# A nanobody against a bacterial PIN domain protein

A phenylalanine on one of the target's helices was the most distinctive residue of this site. It belonged to a hydrophobic patch bordered by lysines, an arginine and an aspartate. The target was a bacterial PIN domain-containing protein, and the binder a nanobody.

Target sequence: MRDKVFLDTNVIVYLFDKSEDKKHKTAKELFNKCVLERELFISAQVINEFVVIASQKIKNPLSLEEIKKRIAFLSDAAIVVNISLATCNSAINLKSQHKISYWDALIAASALENKCAVLYTEDLHNGLVINDKLSVSNPFL

Starting nanobody: QVQLQESGGGLVQAGGSLRLSCAASGSSDSSGMRTWYRQAPGKQREWVATMMEFVTRAYASSVEGRFTLSRDNAKNTVYLQMNSLKPEDTAVYYCNLRRNRKEYWGQGTQVTVSS

A model of the two together, with the target as the first chain:
């Protein structure tokens, strides 16, 4: 039985941002392990956020052509899931229950909807368990 | 439509070297993840090394420092340089390509390391 794992946008950004040496190395090691040993999930939200951050906000921005290639790579390495109205409604409930940002709640809702056991992210409290089903892990601590 | 051909296997004495090739045909694009697996008689297939475009190369702990991945994009070929070979490296080595949500396997190449 392989665990399903979900990667948040910050993990994906560090995967391709060499300027953050330690976090870049950590993200690469985690990504390799997830691809090889687990069932790896990301969502359309992760892709959309990656496009904005990688093209505009990281120290050495990527061209849109370079970003397209990384998205194609991610699509081969991970299951990229859509976001539905049901996902959004679940995110609203999670935001209320856990007092987290809507965008973090949407990530968590996507992970829960796809029955992921672990969400890897820098942004939520390490060790948080959502709905007794989803464990949040910060791989950068 | 994509086809993988492994080559470079053979018989070598312990401590020797071999270079395996995995050539992909039927595609003009060399993208994707290229992985080497190996399977010894009576054993389960095990992961050896993976070349992930844009990320880096990853190696199983049993081969790290001894095996090195490289590529020739013009030939759409990934190479596995195997140095300091040991009898326990004896296996059929398989090349795998994962591209566009599809998976392709080669037929395998035999590596035999004698003591």
């Amino acid at each position: 039985m392989r665990d399903k794992v979900f990667l948040d946008t910050n993990v994906i950004v560090y995967l391709f941002d060499k300027s953050e040496d330690k976090k870049h190395k950590t993200a690469k090691e985690l990504f390799n392990k997830c691809v090889l040993e687990r069932e790896l999930f990301i969502s359309a939200q992760v892709i959309n956020e990656f496009v904005v951050i990688a093209s505009q906000k990281i120290k050495n921005p990527l061209s849109l052509e370079e970003i397209k290639k990384r998205i194609a790579f991610l699509s081969d390495a991970a299951i990229v899931v859509n976001i539905s109205l049901a996902t959004c409604n679940s995110a609203i409930n999670l935001k209320s229950q856990h007092k987290i940002s809507y965008w973090d709640a949407l990530i968590a809702a996507s992970a829960l909807e796809n029955k992921c056991a672990v969400l890897y992210t820098e942004d939520l409290h390490n060790g948080l368990v959502i709905n007794d089903k989803l464990s949040v892990s910060n791989p950068f601590l | 439509q994509v086809q993988l051909q492994e080559s470079g296997g053979g018989l070598v004495q312990a401590g020797g070297s071999l270079r395996l090739s995995c050539a992909a045909s039927g595609s003009s694009d060399s993208s994707g993840m290229r992985t080497w697996y190996r399977q010894a008689p009576g054993k389960q297939r095990e992961w050896v090394a993976t070349m992930m475009e844009f990320v880096t190369r990853a190696y199983a702990s049993s081969v790290e420092g001894r095996f090195t991945l490289s590529r020739d994009n013009a030939k759409n070929t990934v190479y596995l340089q195997m140095n300091s070979l040991k009898p326990e490296d004896t296996a059929v080595y398989y090349c795998n390509l994962r591209r566009n949500r599809k998976e392709y396997w080669g037929q395998g190449t035999q590596v035999t390391v004698s003591s």

The structures and all effects on binding came from prediction, not measurement, and are at best reasonable guesses. Numbering runs sequentially along each chain, without an antibody scheme.

Initially, the binder's M33 (CDR1) and M52, F54 and V55 (CDR2) surrounded that phenylalanine, target F73, while CDR3 hydrogen-bonded to target D76. Each step mutated the best design so far, called the reference.

## 1. V55F/N100S

For V55F/N100S, the prediction was weaker binding than the reference. V55 had rested against target L15, K28 and F73, and N100 had made a backbone hydrogen bond to target D76. The variant could not be placed reliably, so contacts offered no explanation. The starting design remained the reference.

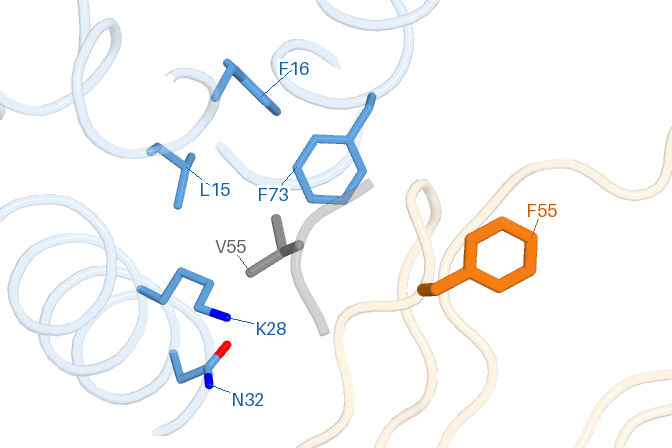
V55F overlaid on the earlier pose near target L15, K28 and F73, with the old side chain gray, the new orange and target residues blue. In every panel, a dashed line is a polar contact in that particular model; the text counts only contacts that most of the models share.

## 2. F54E/R101A

F54E/R101A was predicted to be highly favorable for binding and became the reference. The pose shifted. F54 had lain against target F16, K69, R70 and F73, whereas E54 formed a salt bridge with K69. In CDR3, A101 still bonded to target D76, backbone to backbone, and binder T50 gained a hydrogen bond to target N32. An acid plausibly suited the basic rim, although neither mutation was tested alone.

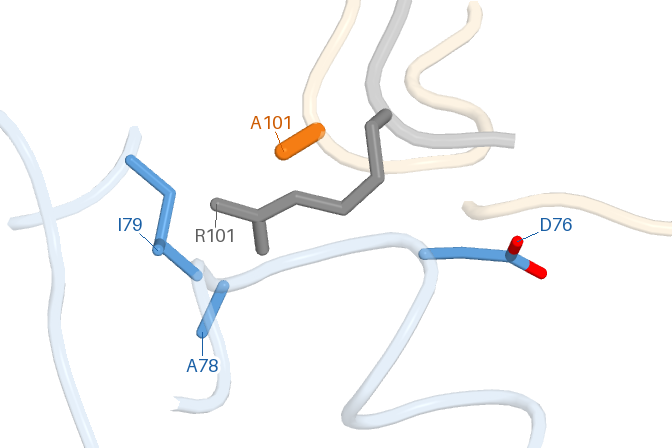
R101A near target D76, A78 and I79, with the old binder overlaid on the new pose.

## 3. M52I/V55D

Relative to the reference, M52I/V55D seemed to strongly disfavor complex formation in the model and was discarded. M52 had reached target L15, K28, F31 and F73, but the shorter, branched isoleucine met only F73. D55, replacing a valine that made little contact, gained a backbone hydrogen bond to target K18 and a salt bridge with R70. The lost packing may have outweighed these gains.

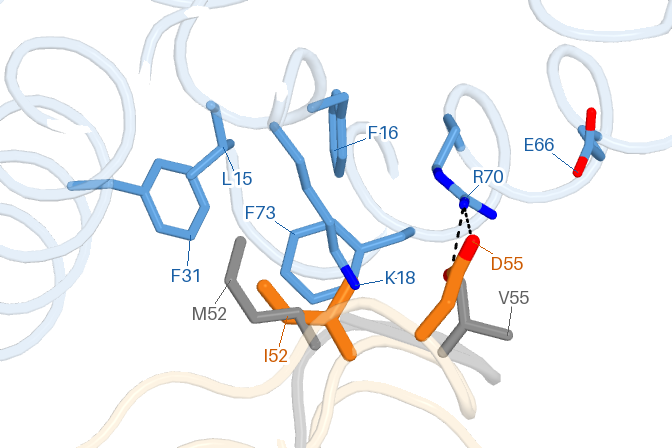
M52I/V55D with target L15, K18, F31, R70 and F73.

## 4. G32H/M52L

In this binder, G32H/M52L sharply reduced predicted binding and was not kept. L52 retained target F31 and F73 but lost L15 and K28. In CDR1, H32 leaned on and hydrogen-bonded to target D76, where glycine had bonded through the backbone, while neighboring M33 lost target F31 and A77. Either branching at 52 or bulk at 32 could have loosened the fit.

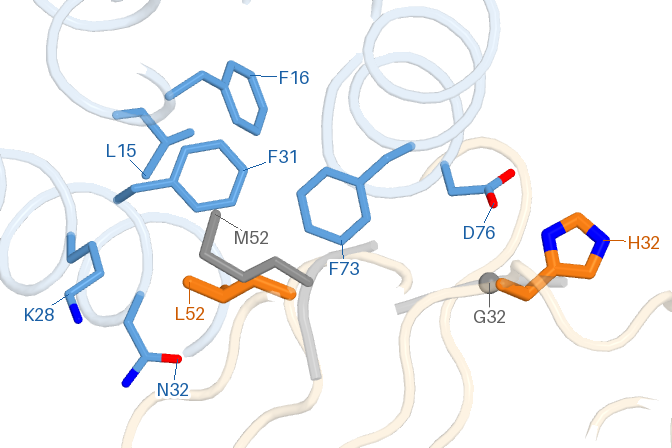
G32H/M52L with target L15, K28, F31, F73 and D76.

## 5. E53F/T56I/A101R/E103Q

Upon E53F/T56I/A101R/E103Q, the modelled complex formed more readily, giving a new reference. F53 gave up a salt bridge with target R70 but covered F16, K69, R70 and F73, the residues once contacted by binder F54. I56 settled against target L15, F16 and K28, which threonine had only grazed. The restored R101 bonded to the backbone of target S75 and A78, and Q103 made no persistent contact. Better coverage of the hydrophobic patch was a likely, though not isolated, cause.

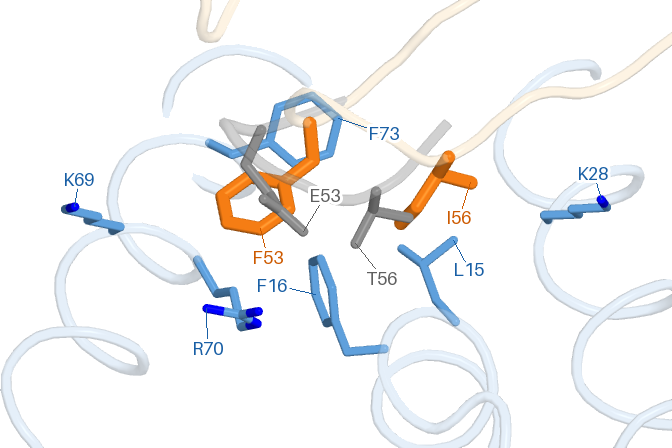
E53F/T56I with target L15, F16, K28, K69, R70 and F73.

## 6. F53Y/I56F

The computed verdict on F53Y/I56F was much weaker binding, and the reference stood. The pose shifted, leaving Y53 against only target A72. F56 lost target F16 but extended to F31, N32 and F73, while binder M52 lost F31. The added hydroxyl, the larger ring at 56, or both may have pushed CDR2 out of register.

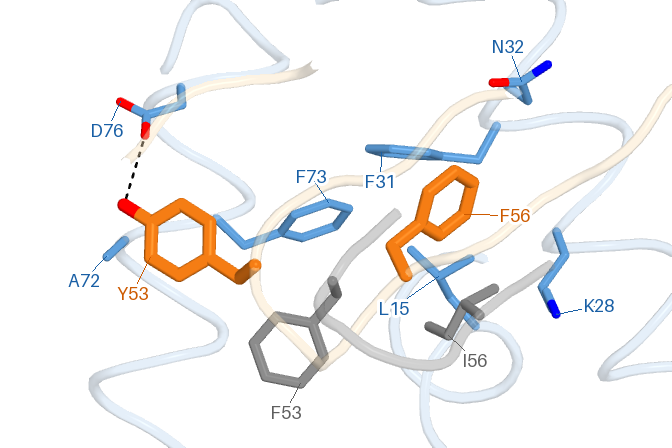
F53Y/I56F with target L15, F31, N32, A72 and F73.

## 7. R101H

R101H was predicted to be about neutral for binding and was not adopted. Histidine kept the hydrogen bond to the backbone of target S75, lost that to A78 and rested on D76. Arginine's length and charge therefore appeared dispensable here.

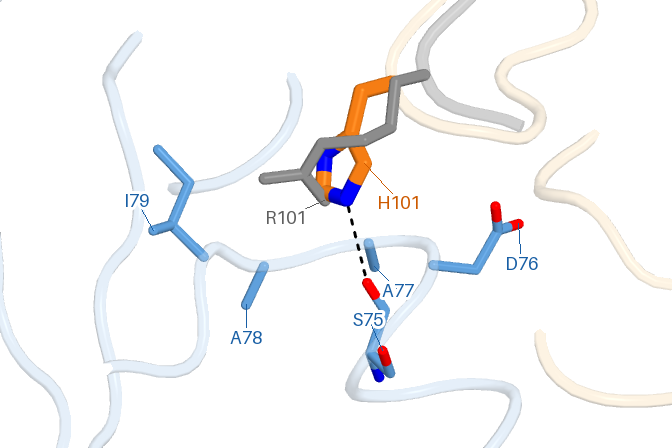
R101H with target S75, D76 and A78.

## 8. S31N/M52F/R57N/R101A

Relative to the reference, S31N/M52F/R57N/R101A was expected to greatly disfavor complex formation and was dropped. F52 added target K28 to methionine's contacts, but binder M33 and T50 lost target N32, and I56 lost L15. N31 made no lasting contact where serine had brushed target F73. N57 kept the backbone bond to target K28, and A101 traded bonds with S75 and A78 for one with D76. A rigid ring at 52 may have displaced its neighbors, though the other mutations could have contributed.

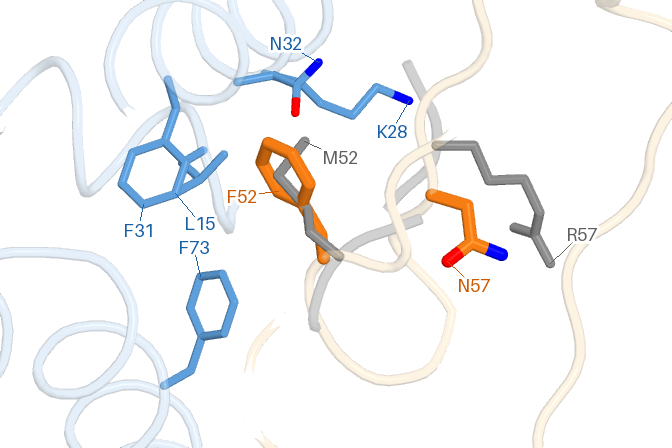
M52F/R57N with target K28, F31, N32 and F73.

## 9. V55D

In this binder, V55D boosted predicted binding and was carried forward. Valine had scarcely reached target K18, whereas aspartate formed a salt bridge with it. Binder E54 also paired with target R70, and I56 reached H24, while M52 exchanged F31 for K28. This single mutation suggested that the basic rim rewarded an acid. It also cast suspicion on M52I in step 3, although the background had differed.

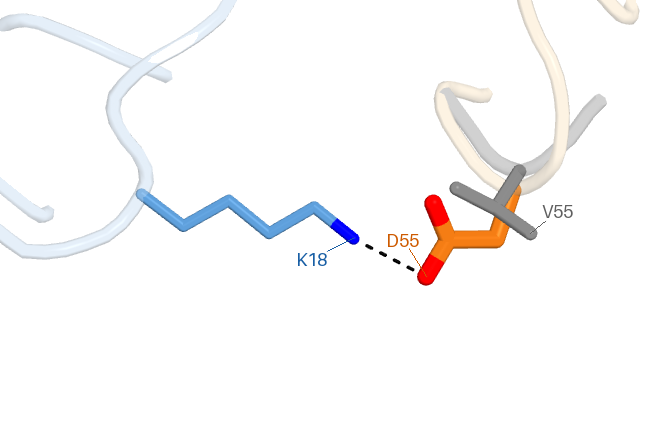
V55D with target K18.

## 10. F53Y/D55Y/I56R/R57M

Upon F53Y/D55Y/I56R/R57M, the predicted complex formed far less readily, so the reference was retained. Y53 held target F16 and R70 but lost K69 and F73. Y55 gave up the salt bridge to target K18, and M57 the backbone bond to K28. R56 replaced hydrophobic packing with a positive charge near target K18 and R70, probably adding repulsion to these losses.

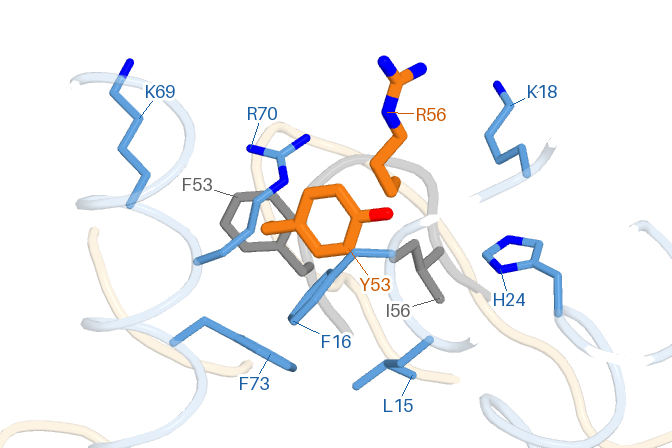
F53Y/I56R with target F16, K18, R70 and F73.

## 11. E54Y/R98Y

The model's call on E54Y/R98Y was weakened binding, and the pair was set aside. Y54 lost the salt bridge with target R70 and only skimmed K69. In CDR3, Y98 removed a positive charge near target R2, kept V35 and L36, and added packing and a hydrogen bond at A77. These gains apparently did not offset the costs in CDR2, where I56 also lost target L15 and H24.

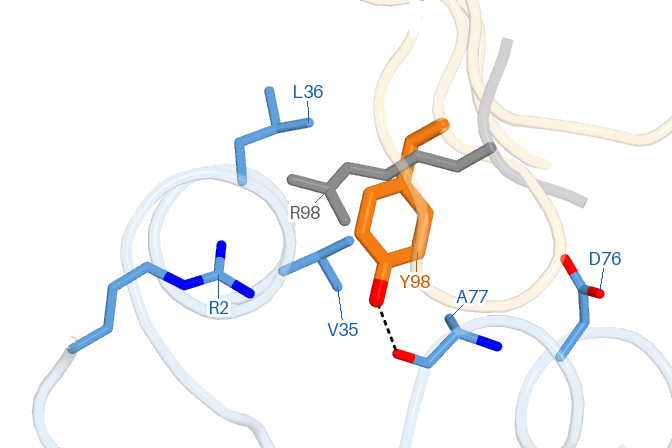
R98Y with target R2, V35, L36 and A77.

## 12. I56T/R98I/N100I/R101K

I56T/R98I/N100I/R101K was computed to be very unfavorable for binding and was not kept. Of isoleucine's four target partners, T56 held only K28, and binder E54 and D55 lost their salt bridges. CDR3 stayed engaged: I98 contacted target V35 and L36, I100 kept the backbone bond to D76, and K101 bonded to S75 and D76 beside A78 and I79. The losses suggested that I56 helped seat the whole CDR2 loop.

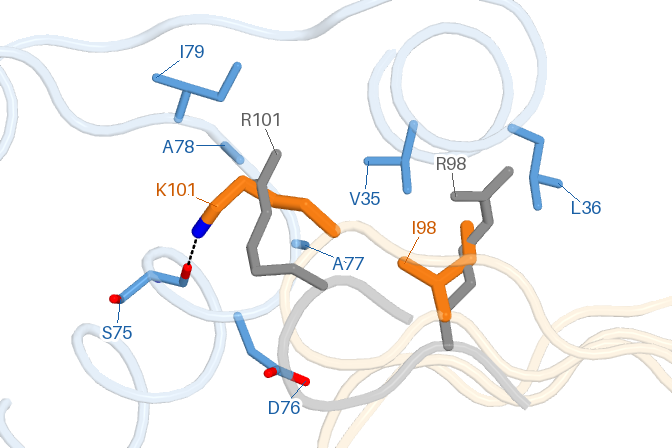
R98I/R101K with target V35, L36, S75, D76 and I79.

## 13. A58V/R98V

Relative to the reference, A58V/R98V seemed to favor the modelled complex, and it became the new reference. In CDR2, V58 lay against target K28 and E29, where alanine had only brushed N32. V98 kept target V35 without a charge near R2, and binder M33 and T35 gained L36 as framework W47 lost it. Removing that charge had not rescued steps 11 or 12, so the new packing may have mattered as much or more.

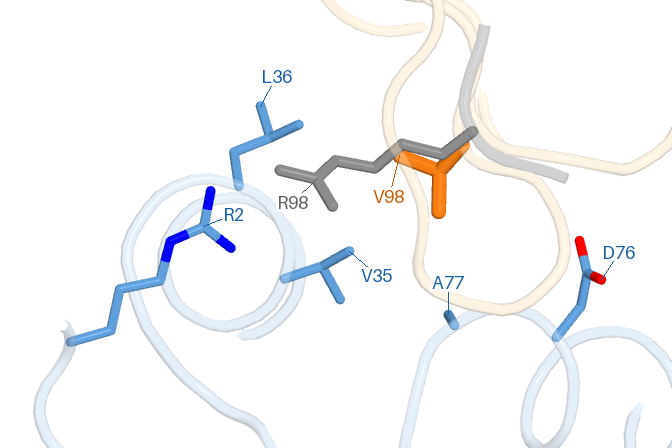
R98V with target R2, V35 and L36.

## 14. M33K/T35A

In this binder, M33K/T35A reduced predicted binding and was discarded. M33 had spanned target F31, N32, V35, L36 and F73, but lysine retained only V35 and L36. A35 lost threonine's contact with L36, although framework Y37 and W47 moved onto that residue. A charged tip was probably a poor match for the two aromatic rings.

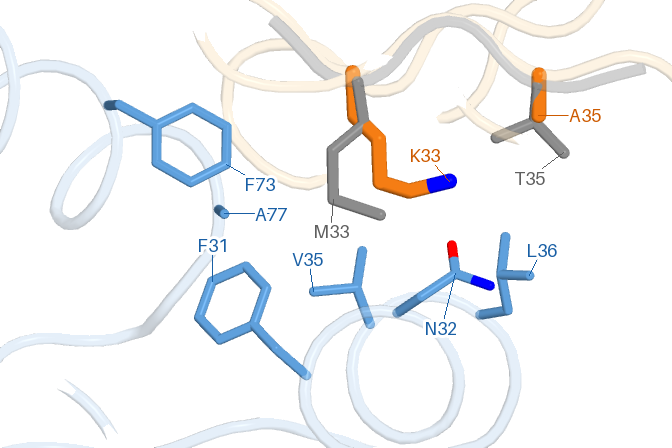
M33K/T35A with target F31, V35, L36 and F73.

## 15. F53L/R101K

Upon F53L/R101K, the complex was predicted to form about as readily, and the reference was unchanged. L53 kept target F16, R70 and F73, losing K69. K101 preserved the bonds to target S75 and D76 and the packing on A78 and I79, losing A77. Barring offsetting effects, position 53 did not need an aromatic ring.

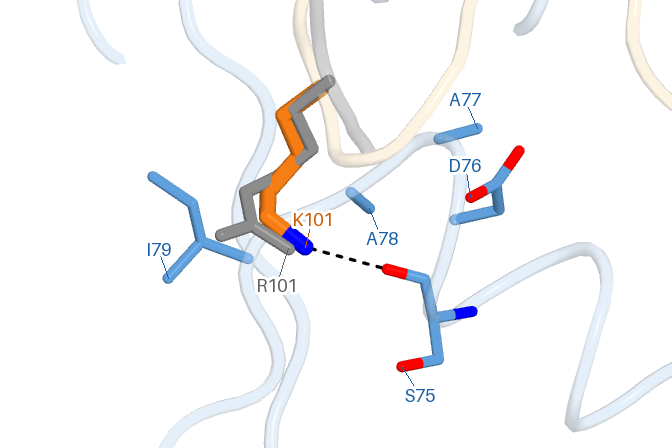
R101K with target S75, D76, A78 and I79.

## The resulting design

The best design came from step 13 and carried E53F/F54E/V55D/T56I/A58V/R98V/E103Q. Its interface was confidently modelled, and its predicted binding far exceeded that of the start.

Final nanobody: QVQLQESGGGLVQAGGSLRLSCAASGSSDSSGMRTWYRQAPGKQREWVATMMFEDIRVYASSVEGRFTLSRDNAKNTVYLQMNSLKPEDTAVYYCNLVRNRKQYWGQGTQVTVSS

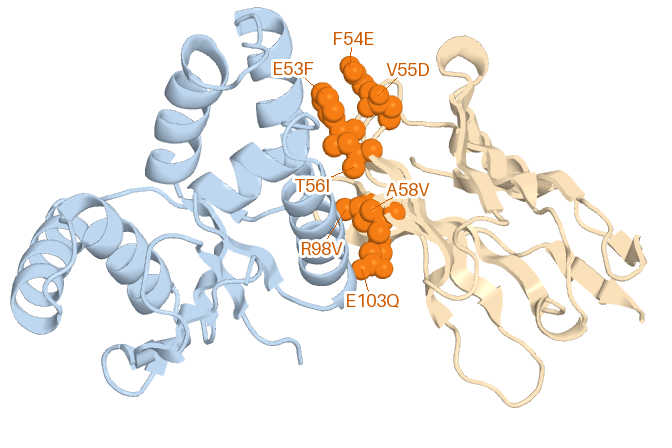
The final complex, with the target pale blue, the binder pale orange and side chains differing from the start as orange spheres.

## What the target wanted

The predictions favored hydrophobic coverage of target L15, F16, F31 and F73 by binder M33, M52, I56 and phenylalanine or leucine at 53. Valines at 58 and 98 suited the margins, near target K28 and V35 respectively.

The basic rim favored acids, most clearly binder D55 opposite target K18. E54 also accompanied a large predicted gain, though it had no steady contact in the final model. Binder T50 bonded to target N32, and framework E64 paired with target K25. Binder positions 100 and 101 held the stretch around target D76 largely through backbone bonds, and 101 accepted arginine, histidine or lysine.

The predictions argued against replacing either methionine, against tyrosine at 53, 54 or 55, and against a bulky, polar or positively charged residue at 56. These warnings all came from combined mutations, so each individual cost remained an inference.